User: The target is large ribosomal subunit protein bL21, from bacteria.

Target sequence: MYAIIRDRGMQYRVEPGQVLTIDLISAEPGSQIELGEVLLVGDAEQVKVGSPLVEGAVVRAEVLGEQKGDKIVVFRYRNKTRYRRRTGHRQRYTKIRISEIVA

Starting nanobody, numbered sequentially along the chain: QVQLQESGGGLVQAGGSLRLSCAASGRTGSIYSMGWFRQAPGKEREFVTAISWRTGSTNYADSVKGRFTISRDNAKNTAYLQMNSLKPEDTAVYYCAGAPLYGATSPRNYKYWGQGTQVTVSS

The predicted pose of the binder on its target:
């Protein structure tokens, strides 16, 4: 069984046992969360498509911890001096393990 | 779009009880869980409790476990907070909040907010 979920504007295809990275949430490692924006649930026999959400569907997950993304560099350019300035940034994420898809 | 309206706040003596209500209206389909936060003067808004609309799962801050009970009425799109054995430390503005997931405890993960209702517990 798999689902397509939406979380804060991003879509993910998920299966039980899968580890994935989502935008940071405030939850302790080891705690349980529920992701309620389920767009589709499918298996080998059937597909349920939401309008826009599959009614009654939920994805349960365990929080594994925080993860930082890759460092990105922002360049700035000044006309009169041809000066370049670099600024580093790392996006923060939450790592989760999918425990259950309830349809 | 989505509006949350708290009611039921007031003044009560220590050891007393109050029941807060939070009615959701508008496009409520984007609310997966409802929770309560509170803010005392000079302090940050803190998590009190939340309930999953879908599963009925509940979570409570340690400071209120055994005294507060969250519930909901799906037909009325209303969450309730029964507050028993109230203490002066429970004095705060109580805010209802809604989120598209369940399990988060920071105000930053809640998208919709009510205006707040004052709860004052006198000794």
């Amino acid at each position: 069984m798999y689902a397509i979920i939406r979380d804060r504007g991003m879509q993910y295809r998920v299966e039980p046992g899968q580890v994935l990275t989502i935008d940071l949430i405030s939850a302790e490692p080891g705690s349980q969360i529920e992701l309620g924006e389920v767009l589709l649930v499918g298996d080998a026999e059937q597909v349920k498509v939401g309008s826009p959400l599959v009614e009654g569907a939920v994805v349960r997950a365990e929080v594994l911890g925080e993860q930082k993304g890759d460092k990105i560099v922002v360049f700035r350019y000044r006309n009169k001096t041809r000066y370049r300035r670099r600024t580093g940034h790392r996006q923060r994420y939450t790592k989760i393990r999918i425990s259950e898809i309830v349809a | 779009q989505v509006q949350l309206q708290e009611s039921g706040g007031g003044l009560v003596q220590a050891g007393g009880s109050l029941r807060l209500s939070c009615a959701a209206s508008g496009r409520t389909g984007s609310i997966y869980s409802m929770g309560w936060f509170r803010q005392a003067p000079g302090k940050e808004r803190e998590f009190v409790t939340a309930i999953s609309w879908r599963t009925g799962s509940t979570n409570y801050a340690d400071s209120v476990k055994g005294r507060f009970t969250i519930s909901r009425d799906n037909a009325k799109n209303t969450a309730y907070l029964q507050m028993n054995s109230l203490k002066p430390e429970d004095t705060a503005v109580y805010y209802c909040a809604g989120a598209p997931l369940y399990g988060a405890t920071s105000p930053r993960n809640y998208k919709y907010w009510g205006q707040g209702t004052q709860v004052t517990v006198s000794s």

All structures and binding outcomes here come from prediction, not measurement.

In the binder's CDR3, Y102 packs against target E34 and forms a backbone-to-backbone hydrogen bond with it. What does Y102R do?

Reply: It is predicted to be severely damaging, and the variant has no reliable binding pose. Arginine looks like a natural partner for glutamate, but the tyrosine ring probably provides packing that a flexible, charged chain cannot replace. The starting sequence remains the working design.

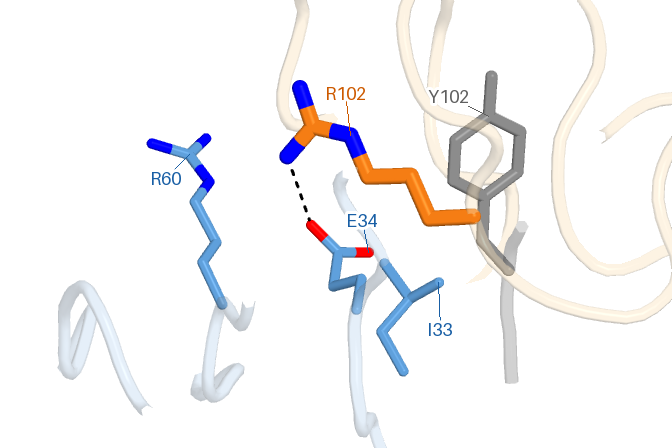
Binder substitution Y102R near target I33, E34 and R60, with the old side chain gray, the new one orange and target residues blue. Throughout, dashed lines are the polar contacts of just the one model drawn; only those that persist from model to model count as bonds in the text.

User: R54 in CDR2 lies against target G56 and hydrogen-bonds to its backbone. How about R54N?

Reply: This is predicted to be tolerated, with little change. The shorter asparagine only grazes G56, which suggests that the arginine's contacts contribute little. The working design keeps R54.

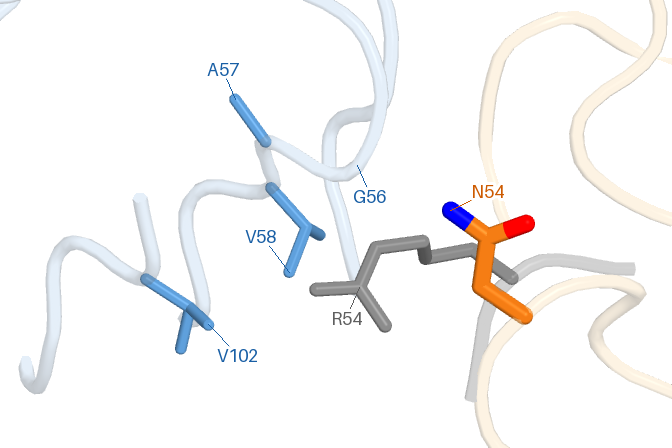
R54N beside target G56, A57, V58 and V102.

User: Y32 in CDR1 hydrogen-bonds to target E34 and packs against E34, G36 and V58. What if Y32K joins Y102R, replacing both tyrosines that touch E34?

Reply: The pair is predicted to destabilize the complex greatly, leaving no trustworthy pose, and is dropped. Y102R does that alone, so this says little about lysine at 32.

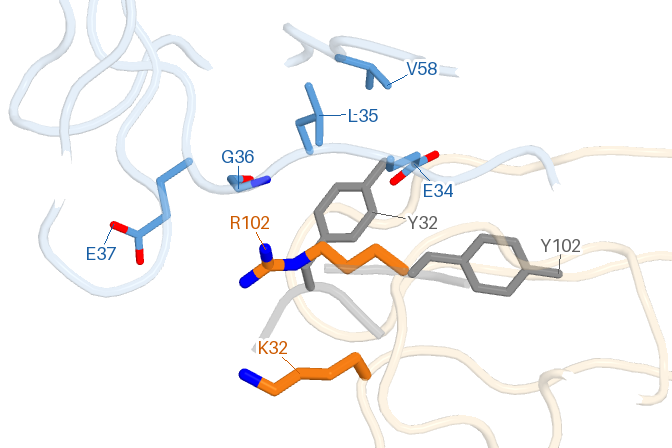
Y32K and Y102R near target E34, G36, E37 and V58.

User: And Y32A alone, taking away that same hydrogen bond and ring packing?

Reply: It is predicted to be strongly advantageous, and this variant becomes the working design. A32 merely brushes target G36, so its own contacts do not explain the gain. Removing the ring may let the neighboring loops settle differently.

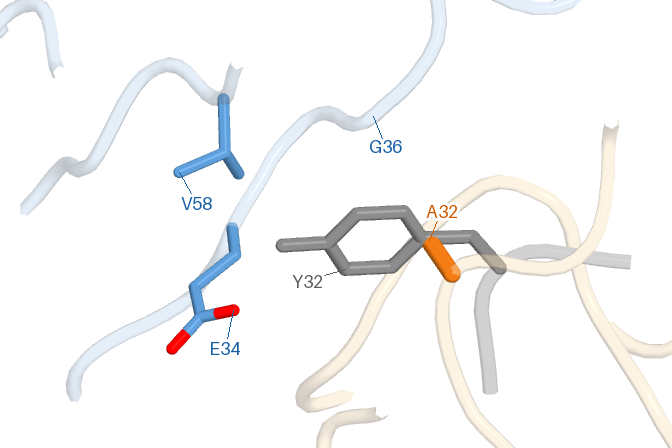
Y32A with target E34, G36 and V58.

User: In CDR3, P100 now shares a backbone hydrogen bond with target G36 and packs against E37, while A104 hardly reaches target S26. What about P100R with A104I?

Reply: Together they are predicted to be damaging, so the working design stands. R100 keeps the old contacts and adds a salt bridge to E37, but also comes close to the like charge of target R6. I104 packs against target I25, while binder N109 loses its contact there. Repulsion may outweigh the gains, though the two substitutions are not separated.

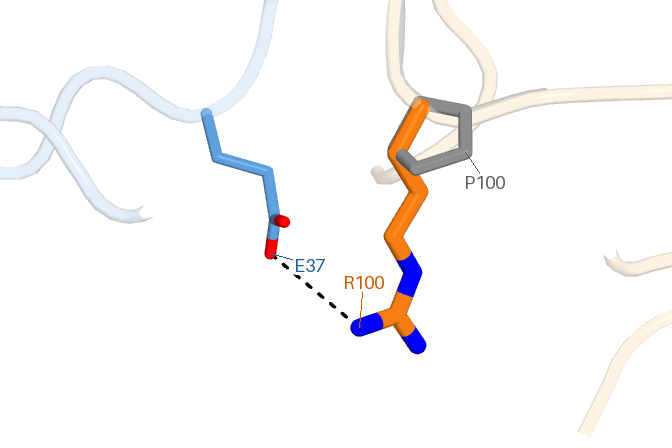
P100R next to target E37.

User: Binder T105 and N109 both hydrogen-bond to target S26, and N109 also rests on I25. What happens with T105L and N109S, plus Y102R at the E34 contact?

Reply: The prediction is a large destabilization with no dependable pose, and none is kept. Y102R is again a likely cause, which obscures any effect of the other two.

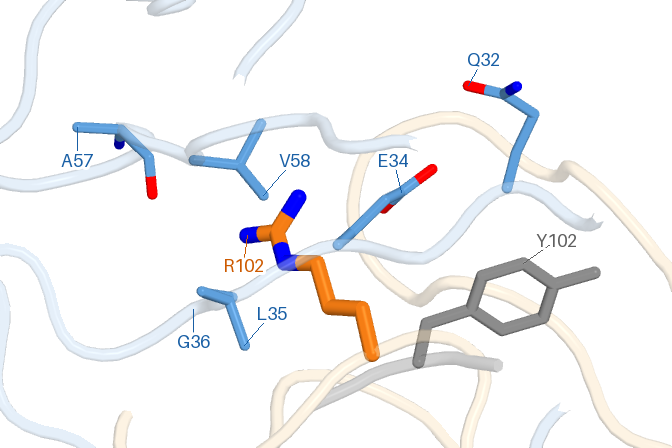
Y102R near target Q32, E34, L35 and V58, with the variant laid onto the earlier pose.

User: Binder L101 packs against target I25 and L35. Suppose L101M is combined with P100R, by target G36 and E37, and A104I, by S26?

Reply: This combination is predicted to stabilize the complex, and all three enter the working design. M101 keeps both hydrophobic contacts, I104 takes over from N109 against I25, and R100 forms its salt bridge to E37, now without the close approach to target R6.

Only L101M separates this from the earlier pair, so methionine makes the difference in this setting. Its flexible, unbranched chain may let the loop place R100 more comfortably.

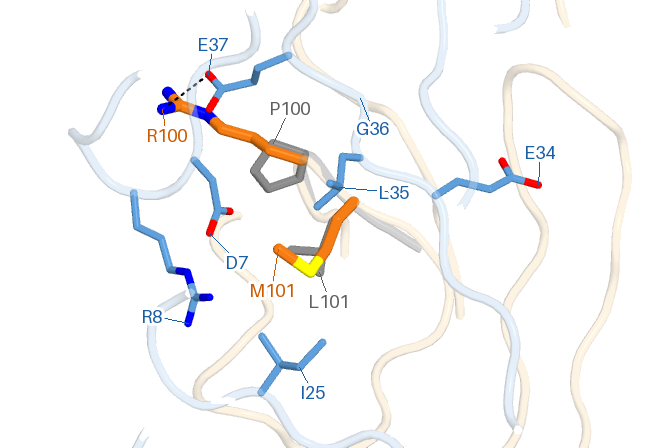
L101M and P100R among target I25, L35, G36 and E37.

User: Y102 still has its packing and backbone bond with target E34. What does the neutral substitution Y102N do?

Reply: It is predicted to be highly damaging, with no credible pose, so tyrosine stays. The trouble therefore seems to go beyond positive charge. Asparagine could make the same backbone bond in principle, which points to the ring as the missing support.

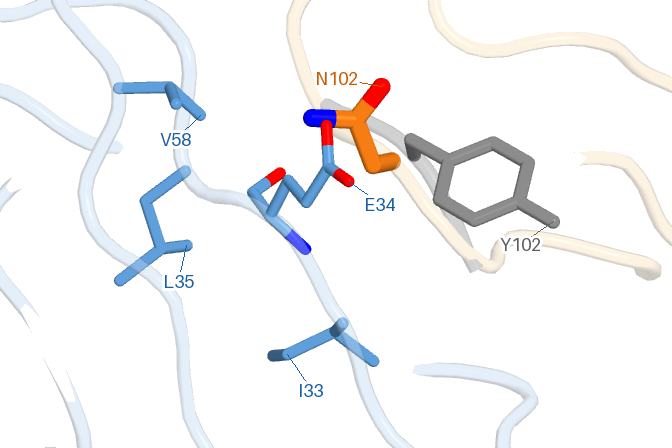
Y102N near target I33, E34, L35 and V58, with the variant laid onto the earlier pose.

User: A32 makes only a glancing contact with target G36. What if A32Y restores the original residue?

Reply: The reversal is predicted to be tolerated, leaving things about level, and A32 is retained. Y32 regains its hydrogen bond to E34 and packs against E34 and G36. Binder T55 gains contact with target V58, and binder S57 bonds to E34, but R100 loses its packing on E37 and M101 on L35. These changes may cancel out. Alanine's earlier advantage appears to depend on the surrounding sequence.

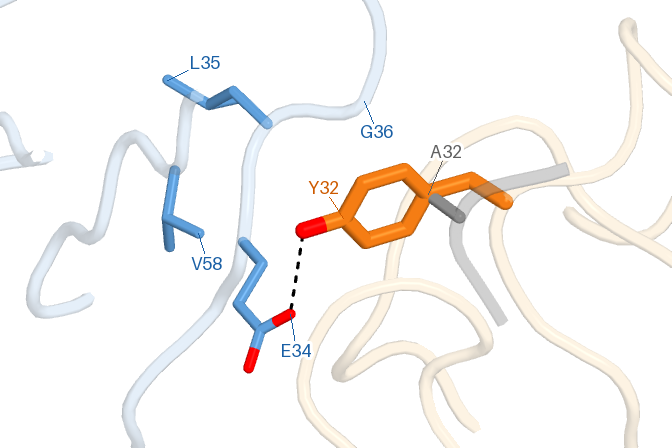
A32Y with target E34, L35, G36 and V58.

User: S106 in CDR3 hydrogen-bonds through its backbone to target S26. How does S106A fare?

Reply: Predicted binding is essentially unchanged. Alanine makes the same backbone bond, so the serine hydroxyl seems dispensable. The working design keeps S106.

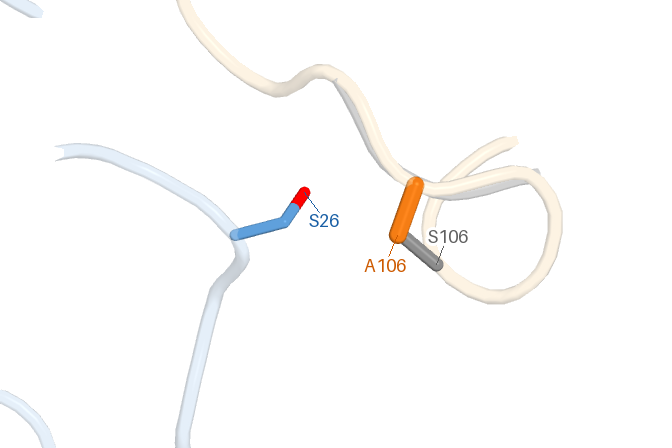
S106A beside target S26.

User: Binder N109 also holds target S26, through bonds to its backbone and side chain. What about S106I together with N109G?

Reply: A large destabilization of the complex is predicted, and the variant is set aside. I106 packs against S26 without the backbone bond, and G109 scarcely touches it. Farther away, R100 loses its contacts with G36 and E37, including the salt bridge.

New contacts appear, from binder R54 to target G36, S57 to E34 and I104 to S26, but apparently do not compensate. Losing the bonds to S26 may shift the whole loop, though neither substitution can be singled out.

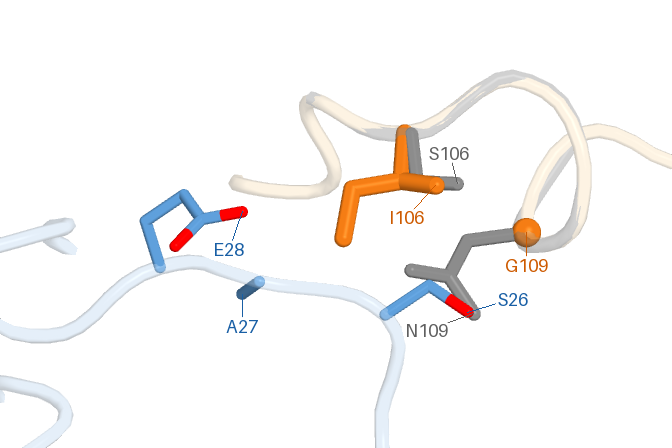
S106I and N109G near target S26, A27 and E28, with the old binder laid onto the new pose.

User: G29 in CDR1 just brushes target L53. What comes of G29F with S106N, at the backbone contact with S26?

Reply: They are predicted to be very damaging and are not carried forward. F29 packs against target P52 and L53, and N106 keeps the backbone bond, so the contacts do not explain the loss. Either loop might need a small residue at that position.

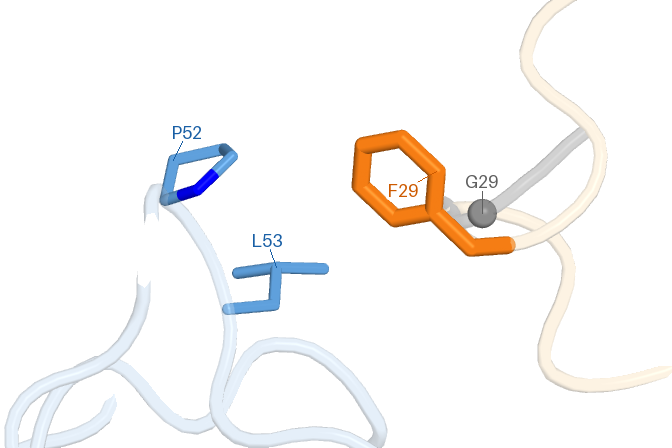
G29F against target P52 and L53.

User: Binder R54 now packs against target G56 and V58, R100 contacts G36 and salt-bridges to E37, and N109 bonds to S26. What about R54N, R100G and N109D together?

Reply: The set is predicted to destabilize the complex, so the working design is unchanged. N54 keeps its packing, and D109 keeps the S26 bonds while adding contact with I25. G100 retains the backbone bond to G36 but loses E37, and binder T105 loses its bonds to S26. Those losses plausibly outweigh new packing by binder A32 on G36 and T55 on V58, though no single substitution is isolated.

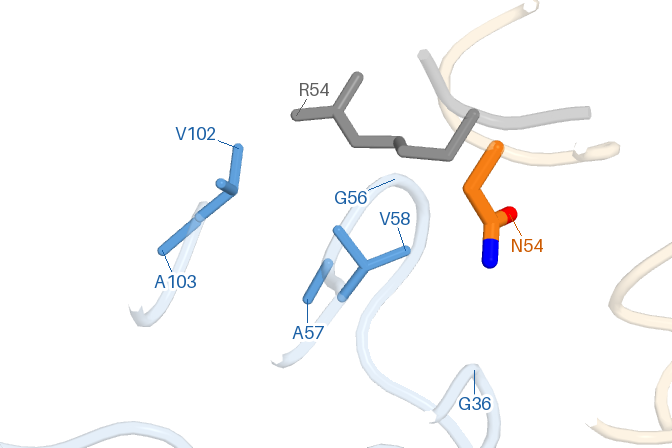
R54N near target G36, G56, V58 and V102.

User: S52 in CDR2 hydrogen-bonds to target E34, R54 lies against G56 and V58, and G103 in CDR3 skims target S26, A27, Q32 and I33. What do S52D, R54L and G103V do?

Reply: Severe damage is predicted, no convincing pose emerges, and all three are discarded. Aspartate would put a negative charge beside E34, and valine could crowd the space that glycine occupies. Both are plausible causes, but R54L cannot be ruled out.

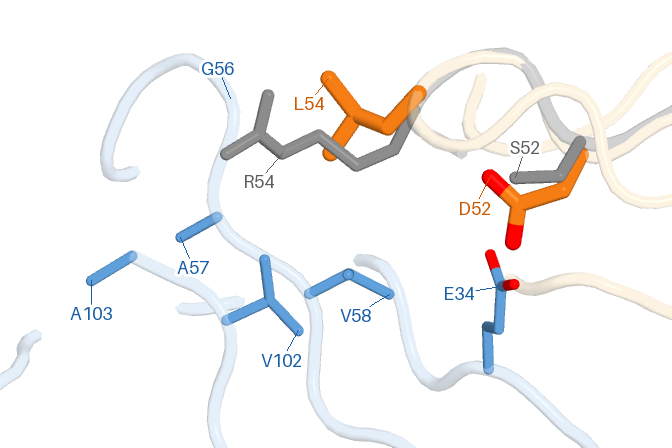
S52D and R54L near target E34, G56 and V58, with the variant laid onto the earlier pose.

User: S30 in CDR1 lightly touches target L53. How about S30V with Y102K, at the ring that packs against E34?

Reply: This variant is predicted to be strongly destabilizing and has no reliable pose, so it is not adopted. Lysine follows arginine and asparagine at 102, again suggesting a need for the ring. The effect of S30V remains unknown.

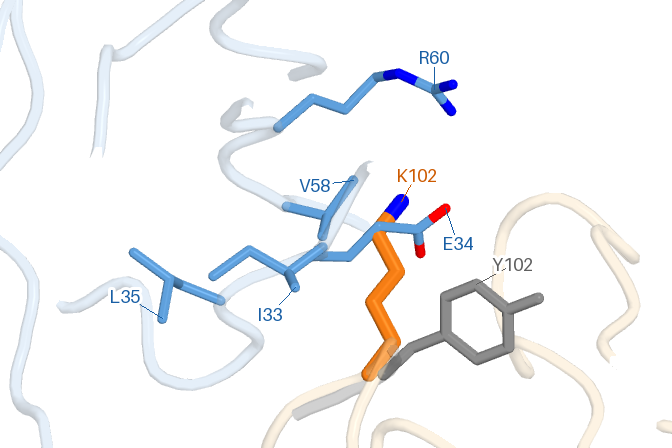
Y102K near target I33, E34, V58 and R60, with the variant laid onto the earlier pose.

User: T55 in CDR2 packs against target E34 and hydrogen-bonds to it. What about T55L with N109D, at the residue bonded to S26?

Reply: The pair is predicted to be advantageous and joins the working design. L55 gives up the hydrogen bond but packs across target E34, V58 and R60, while binder S57 gains a bond to E34. D109 preserves the bonds to S26. Broader nonpolar contact from leucine is a reasonable explanation, although aspartate may contribute too.

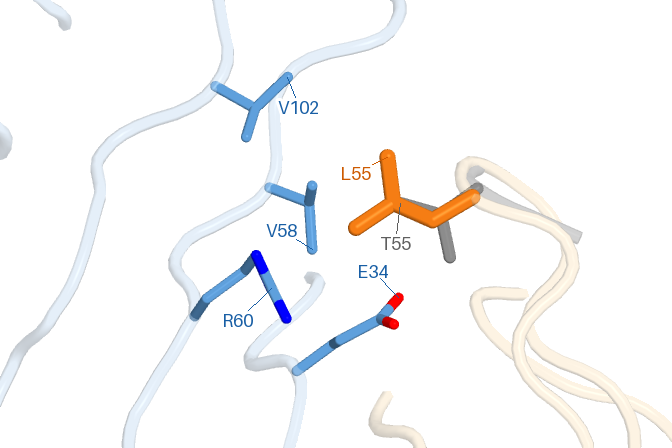
T55L with target E34, V58, R60 and V102.

User: With L55 covering E34, V58 and R60, and R100 engaging G36 and E37, what do L55T and R100G do?

Reply: They are predicted to be damaging, so L55 and R100 stay. T55 recovers its bond to E34 but loses V58 and R60, and G100 keeps only the backbone bond to G36. Binder R54 moves its hydrogen bond from target G56 to G36, while A32 and D109 gain packing on G36 and I25. Reduced packing at 55 and the missing salt bridge could each account for the decline.

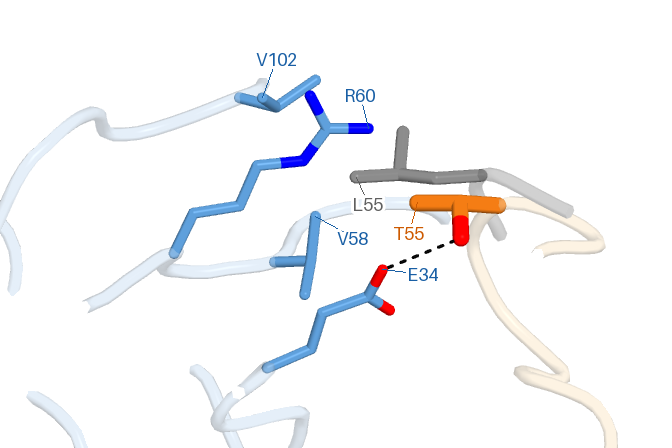
L55T with target E34, V58, R60 and V102.

User: Which design is best overall, and what does this target want from a binder?

Reply: The best carries Y32A, T55L, P100R, L101M, A104I and N109D. It has a confidently modelled interface and is predicted to bind far better than the start.

Final sequence: QVQLQESGGGLVQAGGSLRLSCAASGRTGSIASMGWFRQAPGKEREFVTAISWRLGSTNYADSVKGRFTISRDNAKNTAYLQMNSLKPEDTAVYYCAGARMYGITSPRDYKYWGQGTQVTVSS

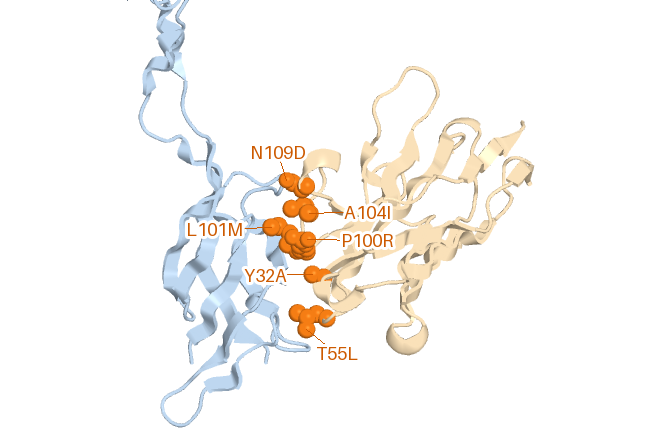
The whole final complex, with the target pale blue, the binder pale orange and side chains that differ from the start as orange spheres.

The predictions favor a CDR3 that makes backbone hydrogen bonds to target E34 and G36, with tyrosine at binder position 102. Beside it, they favor flexible, hydrophobic M101 against target I25 and L35, in combination with I104 against I25 and R100 pairing with E37. Target S26 is held by binder T105, the backbone of a small residue at 106, and asparagine or aspartate at 109.

In CDR2, the predictions favor the hydroxyls of S52 and S57 bonding to target E34, and nonpolar L55 reaching V58 and R60. Binder position 54 accepts asparagine as well as arginine, and alanine at 32 helps only in some settings.

Above all, they argue against replacing Y102 with a charged or small polar residue. With less certainty, since these substitutions come in groups, they also disfavor crowding R100 against target R6, glycine at binder 100 or 109, an acid at 52, and added bulk at 29, 103 or 106.